The starting design was a 64-residue minibinder of three helices, which lay against its target, a DUF2190 family protein, mainly through the second and third.

Target sequence: MATLTVQQTSLTGLNPAFGAAAAGGDEFVNSGKAVLYVKNGSAGAVTVTVNSQTACNYGFDHDAEVSVPASGERVIGPFPKSRFDDAAGKVQVTYSGVTSVTVAVLEVA

Starting design: MSELARRLAERLLRGFRQGGMSKNQAREILRQFAEQAKSDAEADAVNKAYMEAKREYREWRESS

Here is the predicted structure of the unmutated complex.
């Protein structure tokens, strides 16, 4: 499991640093403005799940689940703190597979 | 299916159906099992088993 660095946009133009999606999931510190950029370099679709932390924590129906197609990409978010922050102020992300999947966390400053 | 992934799925579905496992507890169990994987293929199987266990639980709830 990795804590992803939140990268700030700017007028000079951010060049995002992408890291490999971690088996067992990733997390990031969430200001409420963070978005998750997912690139899927594999031959099959990958489901990205962002864990909801609302009062219905026993129901997976409130998680954000996003299918990223083969050779595709998606930007997911932003993540309101009241819905997605765990007790430590972090957002938890899992993947159906991690082979050839890369991710970056961005936010508008 | 790897034995590790099968054990994860069984552990999760039992916990979900009994009603005592939160999603955060399930997420932590996934982390622990993923740390035990000895290959990329086993790690992907573990992640896939987690996702399928959640789907099977959802279908089980909807059918009952």
């Amino acid at each position: 499991m990795a804590t992803l660095t939140v990268q700030q946009t700017s007028l000079t133009g951010l060049n995002p640093a992408f890291g490999a999606a971690a088996a067992g999931g990733d997390e990031f510190v969430n200001s409420g403005k963070a978005v998750l950029y997912v690139k899927n370099g594999s031959a099959g679709a990958v489901t990205v799940t962002v864990n909801s932390q609302t009062a219905c924590n026993y129901g997976f129906d409130h998680d954000a689940e996003v299918s990223v197609p083969a050779s595709g990409e998606r930007v997911i978010g932003p993540f309101p703190k009241s819905r997605f922050d765990d007790a430590a102020g972090k957002v938890q992300v899992t993947y159906s597979g991690v082979t050839s999947v890369t991710v970056a966390v961005l936010e508008v400053a | 299916m790897s034995e590790l992934a099968r054990r994860l799925a069984e552990r999760l579905l039992r916990g979900f159906r009994q009603g005592g496992m939160s999603k955060n507890q399930a997420r932590e169990i996934l982390r622990q099992f993923a740390e035990q994987a000895k290959s990329d293929a086993e790690a992907d199987a573990v992640n896939k088993a987690y996702m399928e266990a959640k789907r099977e639980y959802r279908e089980w709830r909807e059918s009952s």

Helix 2 reached from target A23 and G24 across to S52 and D63, while helix 3 ran from target T99 past S96 and T94 to E65. Side chains from all three helices gathered around target F60. All structures and outcomes described here came from model predictions, and none from experiment. Each step altered the best design so far, called the incumbent.

The first step was M51N+K54L, in helix 3, where binder M51 had rested on target T47 and S96, and binder K54 on target F60. Per the model, the pair probably made little difference to affinity, and it was set aside. The asparagine touched S96 but no longer T47, while the leucine took over the contact with F60.

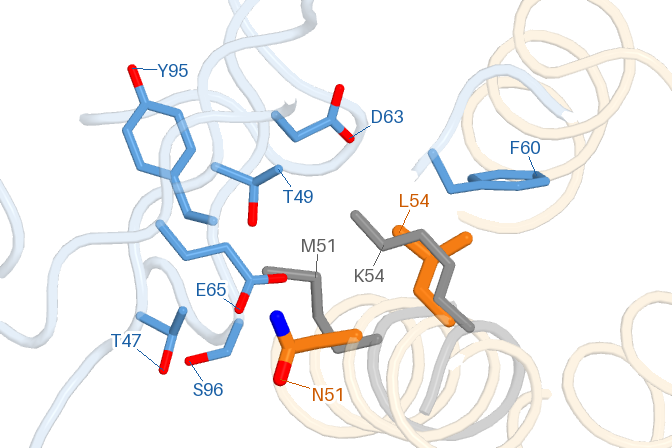
M51N+K54L near target T47, F60 and S96, with old side chains in gray, new ones in orange and target residues in blue. Dashes in these pictures mark polar contacts in a single prediction; some don't hold up in repeat predictions, and the text doesn't count them.

The second step applied K54L alone, replacing the lysine beside target F60. Swapping in leucine was predicted to leave an about equally good binder, so the starting design stayed. Leucine also lay against F60, suggesting that it could stand in for the hydrocarbon stem of lysine in this setting.

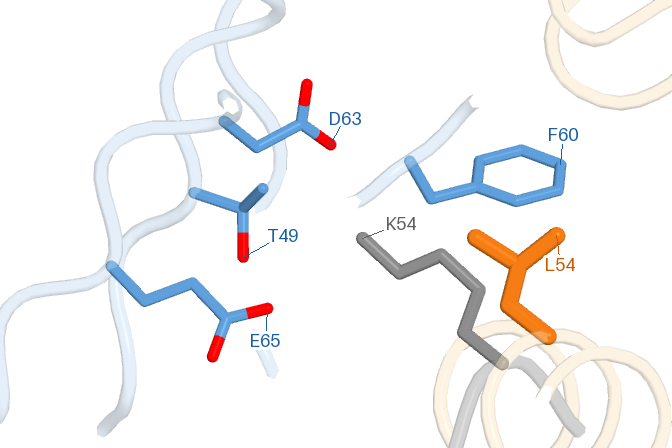
K54L with target T49, F60, D63 and E65.

F16L+Y50M replaced two aromatic residues, one in helix 1 touching target F60 and one in helix 3 touching target T94. In their presence, modelled binding appeared essentially unaffected, and neither substitution was kept. The leucine still met F60, and the methionine left T94 to join it. Neither ring seemed indispensable, although new polar contacts, from binder R27 to target Q92 and binder K54 to target E65, may have compensated.

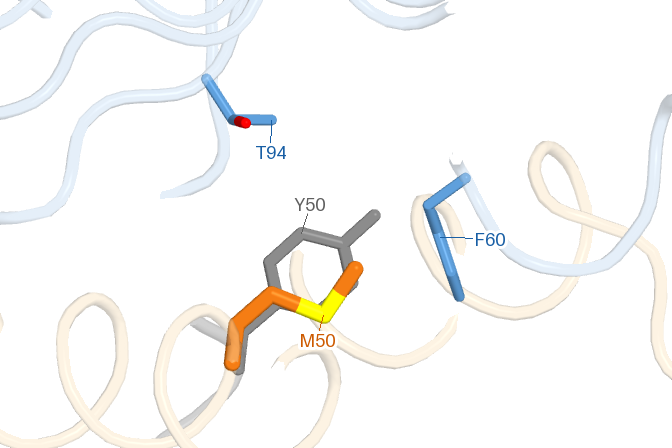
Y50M with target F60 and T94.

K23R changed a helix 2 lysine that hydrogen-bonded to the backbone of target S52, leaned on F60 and formed a salt bridge with D63. The model indicated that affinity probably stayed about the same, and the lysine was retained. Arginine bonded to the backbones of target S52, T54 and G59 and reached N57, but gave up the salt bridge. The gains and the loss plausibly cancelled.

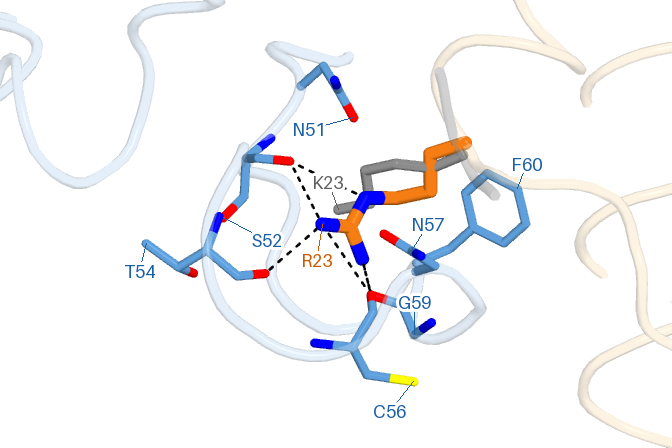
K23R with target S52, T54, N57, G59 and F60.

L30F enlarged a helix 2 residue seated against target G24 and T94. Introducing phenylalanine was predicted to make a stronger binder, and this design became the incumbent. The ring had the same two partners, and two hydrogen bonds elsewhere were lost. Glycine has no side chain to shield its backbone, so a broad, flat ring may have covered this surface more fully than leucine did.

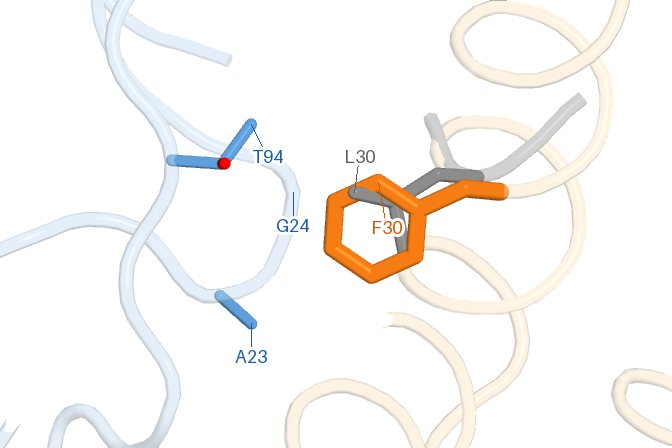
L30F with target A23, G24 and T94.

K54L was then applied to the new incumbent, whose lysine still touched target F60. With this substitution, computed binding appeared diminished, and it was discarded. The leucine found no steady partner, binder M51 shifted from target T47 toward T94 and Y95, and binder K23 lost its bond to target S52. The cost may have come from this wider rearrangement.

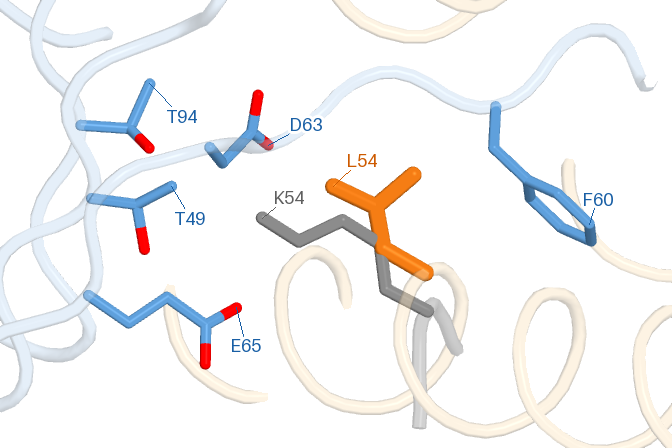
K54L with target T49, F60, D63, E65 and T94.

D40E lengthened an acidic residue early in helix 3 that had only grazed target T99. According to the model, it probably raised affinity, and it joined L30F in the incumbent. Glutamate settled against T99 with no other change in contacts. Its extra methylene group apparently supplied the reach that aspartate lacked, at the same charge.

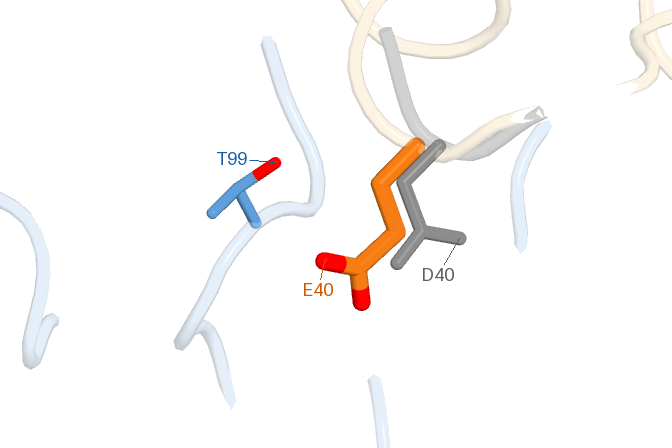
D40E with target T99.

G20A added a methyl group in the loop between the binder's first two helices, where glycine had made no lasting contact with the target. The exchange was expected to give a binder of similar strength and was not adopted. Alanine merely brushed target Y58, probably too lightly to matter.

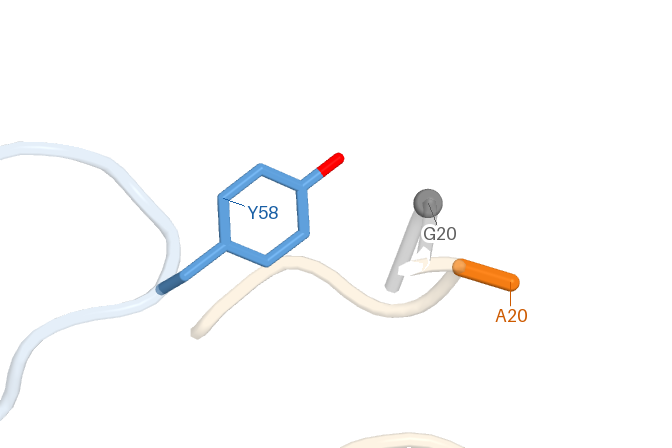
G20A with target Y58.

A34F placed a ring in helix 2 where alanine had sat against target A23. In its presence, predicted binding appeared greatly diminished, and the alanine stayed. The model could no longer place the binder with confidence, so there were no new contacts to interpret. A likely explanation was that the helix passed too close to the target here to admit so large a side chain.

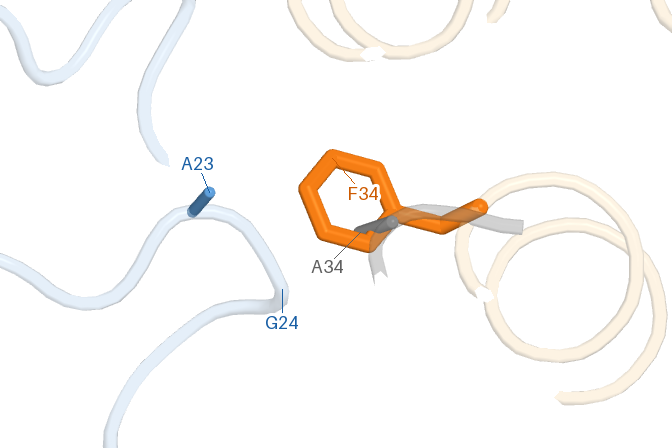
A34F with target A23 and G24.

F30E exchanged the binder's ring over target G24 and T94 for an acid. Per the model, this probably lowered affinity sharply, and phenylalanine was retained. No reliable binding arrangement emerged. Since both leucine and phenylalanine had been accommodated, the patch seemed to call for nonpolar cover; a carboxylate there would have had to shed water with little compensation.

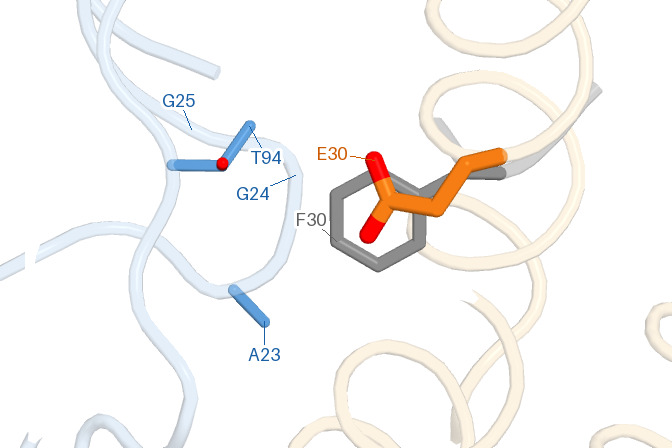
F30E with target A23, G24, G25 and T94.

K54L returned, now replacing the lysine at target F60 in the incumbent carrying L30F+D40E. Swapping it in was predicted to leave a weaker binder, and the incumbent stood. This time the leucine did touch F60, yet binder M51 again left target T47 for T94 and Y95. The repetition suggested that binder positions 51 and 54, about one helical turn apart, influenced each other.

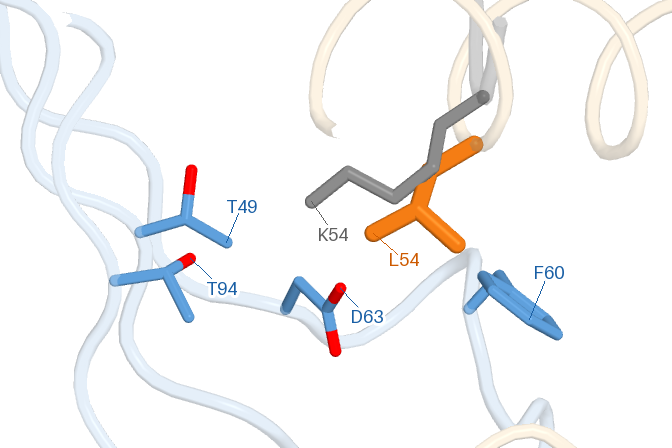
K54L with target T49, F60, D63 and T94.

K54L+E62R combined the same substitution beside target F60 with a charge reversal near the end of helix 3, where the glutamate had no regular target partner. With both present, modelled binding appeared reduced, and the pair was dropped. The leucine met F60, and binder M51 shifted as before. The new arginine only skimmed target D61, while binder R61 lost its salt bridge to that residue. The added positive charge evidently did not make up for K54L.

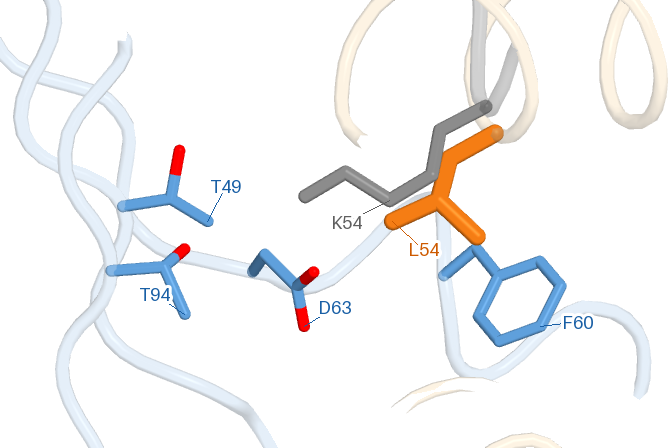
The K54L substitution of K54L+E62R, with target T49, F60, D63 and T94.

N47M replaced a helix 3 asparagine that hydrogen-bonded to the backbone of target Y95 and lay against S96. By the model's estimate, affinity probably fell, so asparagine remained. Methionine spread across target A23, S96, G97 and V98, but its side chain could not reproduce the hydrogen bond. Binder A34 also lost target A23, and binder D44 lost its bond to the backbone of target V98. Broader packing seemed a poor trade for these specific contacts.

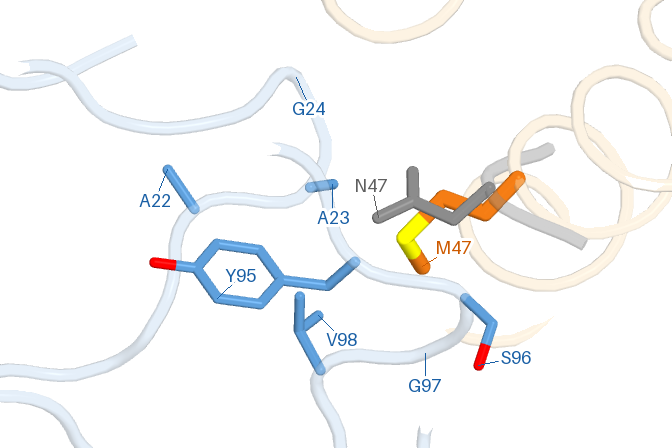
N47M with target A23, Y95, S96, G97 and V98.

M51T+K54L changed both the methionine on target T47 and S96 and the lysine on target F60. Bringing in the pair was predicted to yield a stronger binder, and both were carried forward. Threonine held T47 and S96, and leucine held F60. New hydrogen bonds linked binder N47 to the backbone of target G24 and binder R55 to target T47, although binder R61 lost its bridge to target D61. Because K54L alone had been predicted to weaken this same incumbent, threonine made the difference, at least alongside leucine. Its short, branched side chain may have stayed seated where flexible methionine had drifted.

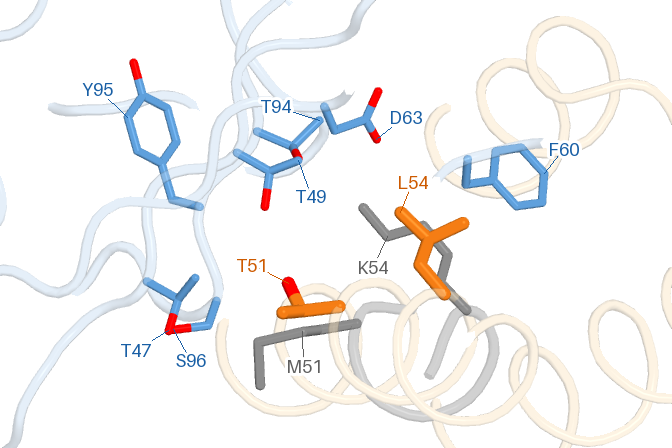
M51T+K54L with target T47, F60, T94, Y95 and S96.

E52D shortened a helix 3 acid that had no stable contact with the target. In its presence, computed binding appeared about unchanged, and glutamate was kept. Aspartate likewise stayed clear of the target. The bond from binder R55 to target T47 disappeared, which suggested that it contributed little by itself.

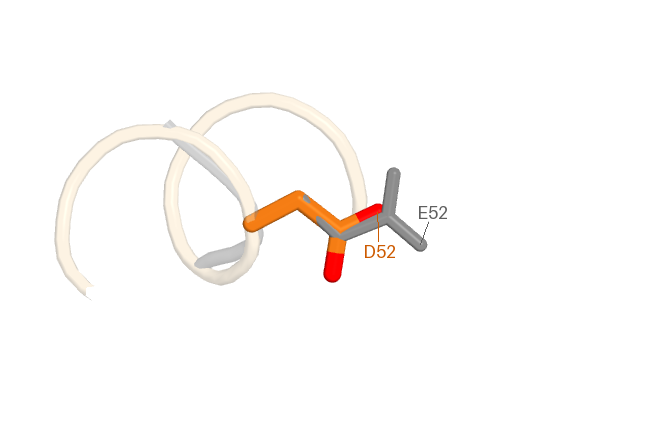
E52D, with no target residue near enough to be drawn.

A43G removed a methyl group in helix 3 that had only just reached target A23. The model indicated a probable steep fall in affinity, and the substitution was rejected. Glycine made no steady contact, and binder A34 also came away from target A23. Those small losses hardly explained so large an effect. Glycine makes a backbone more flexible, so it may also have loosened the helix or its packing within the binder.

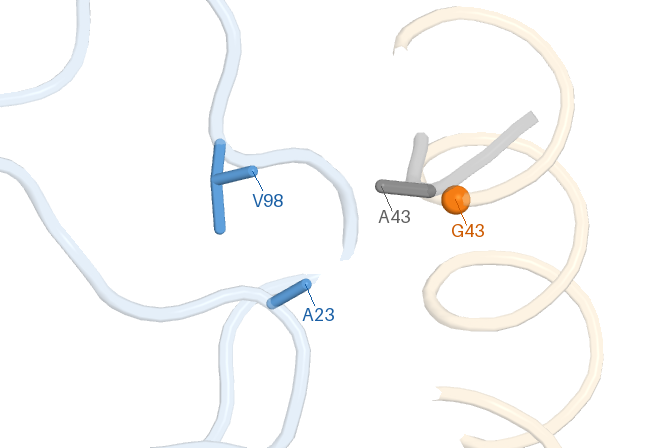
A43G with target A23 and V98.

K23I put a branched hydrocarbon in place of the binder lysine, which by then hydrogen-bonded to target N51 and the S52 backbone, touched F60 and paired with D63. Swapping in isoleucine was predicted to leave a far weaker binder, so lysine stayed. Isoleucine kept none of these contacts, and binder R27 took up a salt bridge to target D63 while leaving Q92. Taken with the tolerance for arginine, this implied a need for a long, positively charged hydrogen-bond donor.

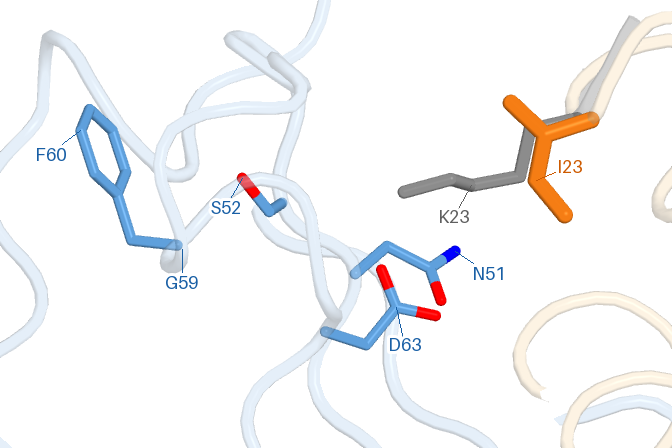
K23I with target N51, S52, G59, F60 and D63.

K48A+E62R altered two helix 3 residues: a lysine whose backbone hydrogen-bonded to that of target S96, and the glutamate with no regular target partner. In the presence of the pair, predicted binding appeared enhanced, and both entered the incumbent. Alanine preserved the backbone bond and the new arginine made no steady contact, but binder R58 gained a salt bridge to target D63. Alanine's preference for helices may have helped, as may the more positive charge near an acidic stretch of the target. Neither substitution was tried alone, so the credit could not be divided.

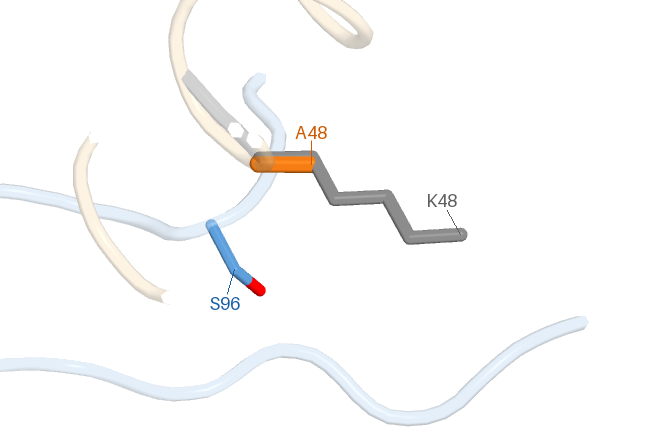
K48A with target S96.

That incumbent was the best design overall. It carried L30F+D40E+K48A+M51T+K54L+E62R, was predicted to bind far better than the starting design, and had a confidently modelled interface.

Final design: MSELARRLAERLLRGFRQGGMSKNQAREIFRQFAEQAKSEAEADAVNAAYTEALREYREWRRSS

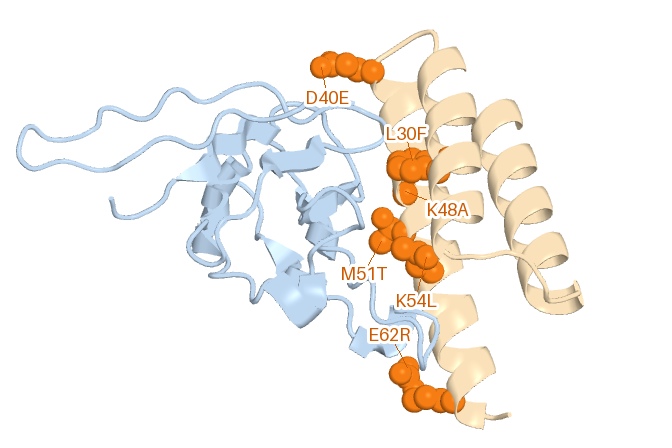
The whole final complex, with the target in pale blue, the binder in pale orange and the side chains that differ from the start as orange spheres.

On helix 2, the predictions favored a long, positive side chain at binder position 23, facing target N51, S52 and D63. They also favored a nonpolar residue at binder position 30, phenylalanine over leucine, to cover target G24 and T94, and small alanines at binder positions 34 and 43 near target A23.

On helix 3, they favored glutamate at binder position 40 to reach target T99, asparagine at 47 to bond with the backbones of target G24 and Y95, and threonine at 51 against target T47 and S96 when binder position 54 was leucine. Binder A48 and R62 were favored as a pair. Binder D44 bonded to target V98 and T99, binder R55 paired with target E65, and binder R58 with target D63 and E65, although no step tested those three positions.

The predictions argued most strongly against a bulky ring at binder position 34, an acid at 30, glycine at 43 and a branched hydrocarbon at 23. They also disfavored methionine at 47 and, once binder F30 was in place, leucine at 54 with methionine still at 51. Overall, they favored a binder that fitted nonpolar side chains closely to the surface around target A23, G24 and T94, with hydrogen bonds to the target's exposed backbone and positive charge toward its acidic patch.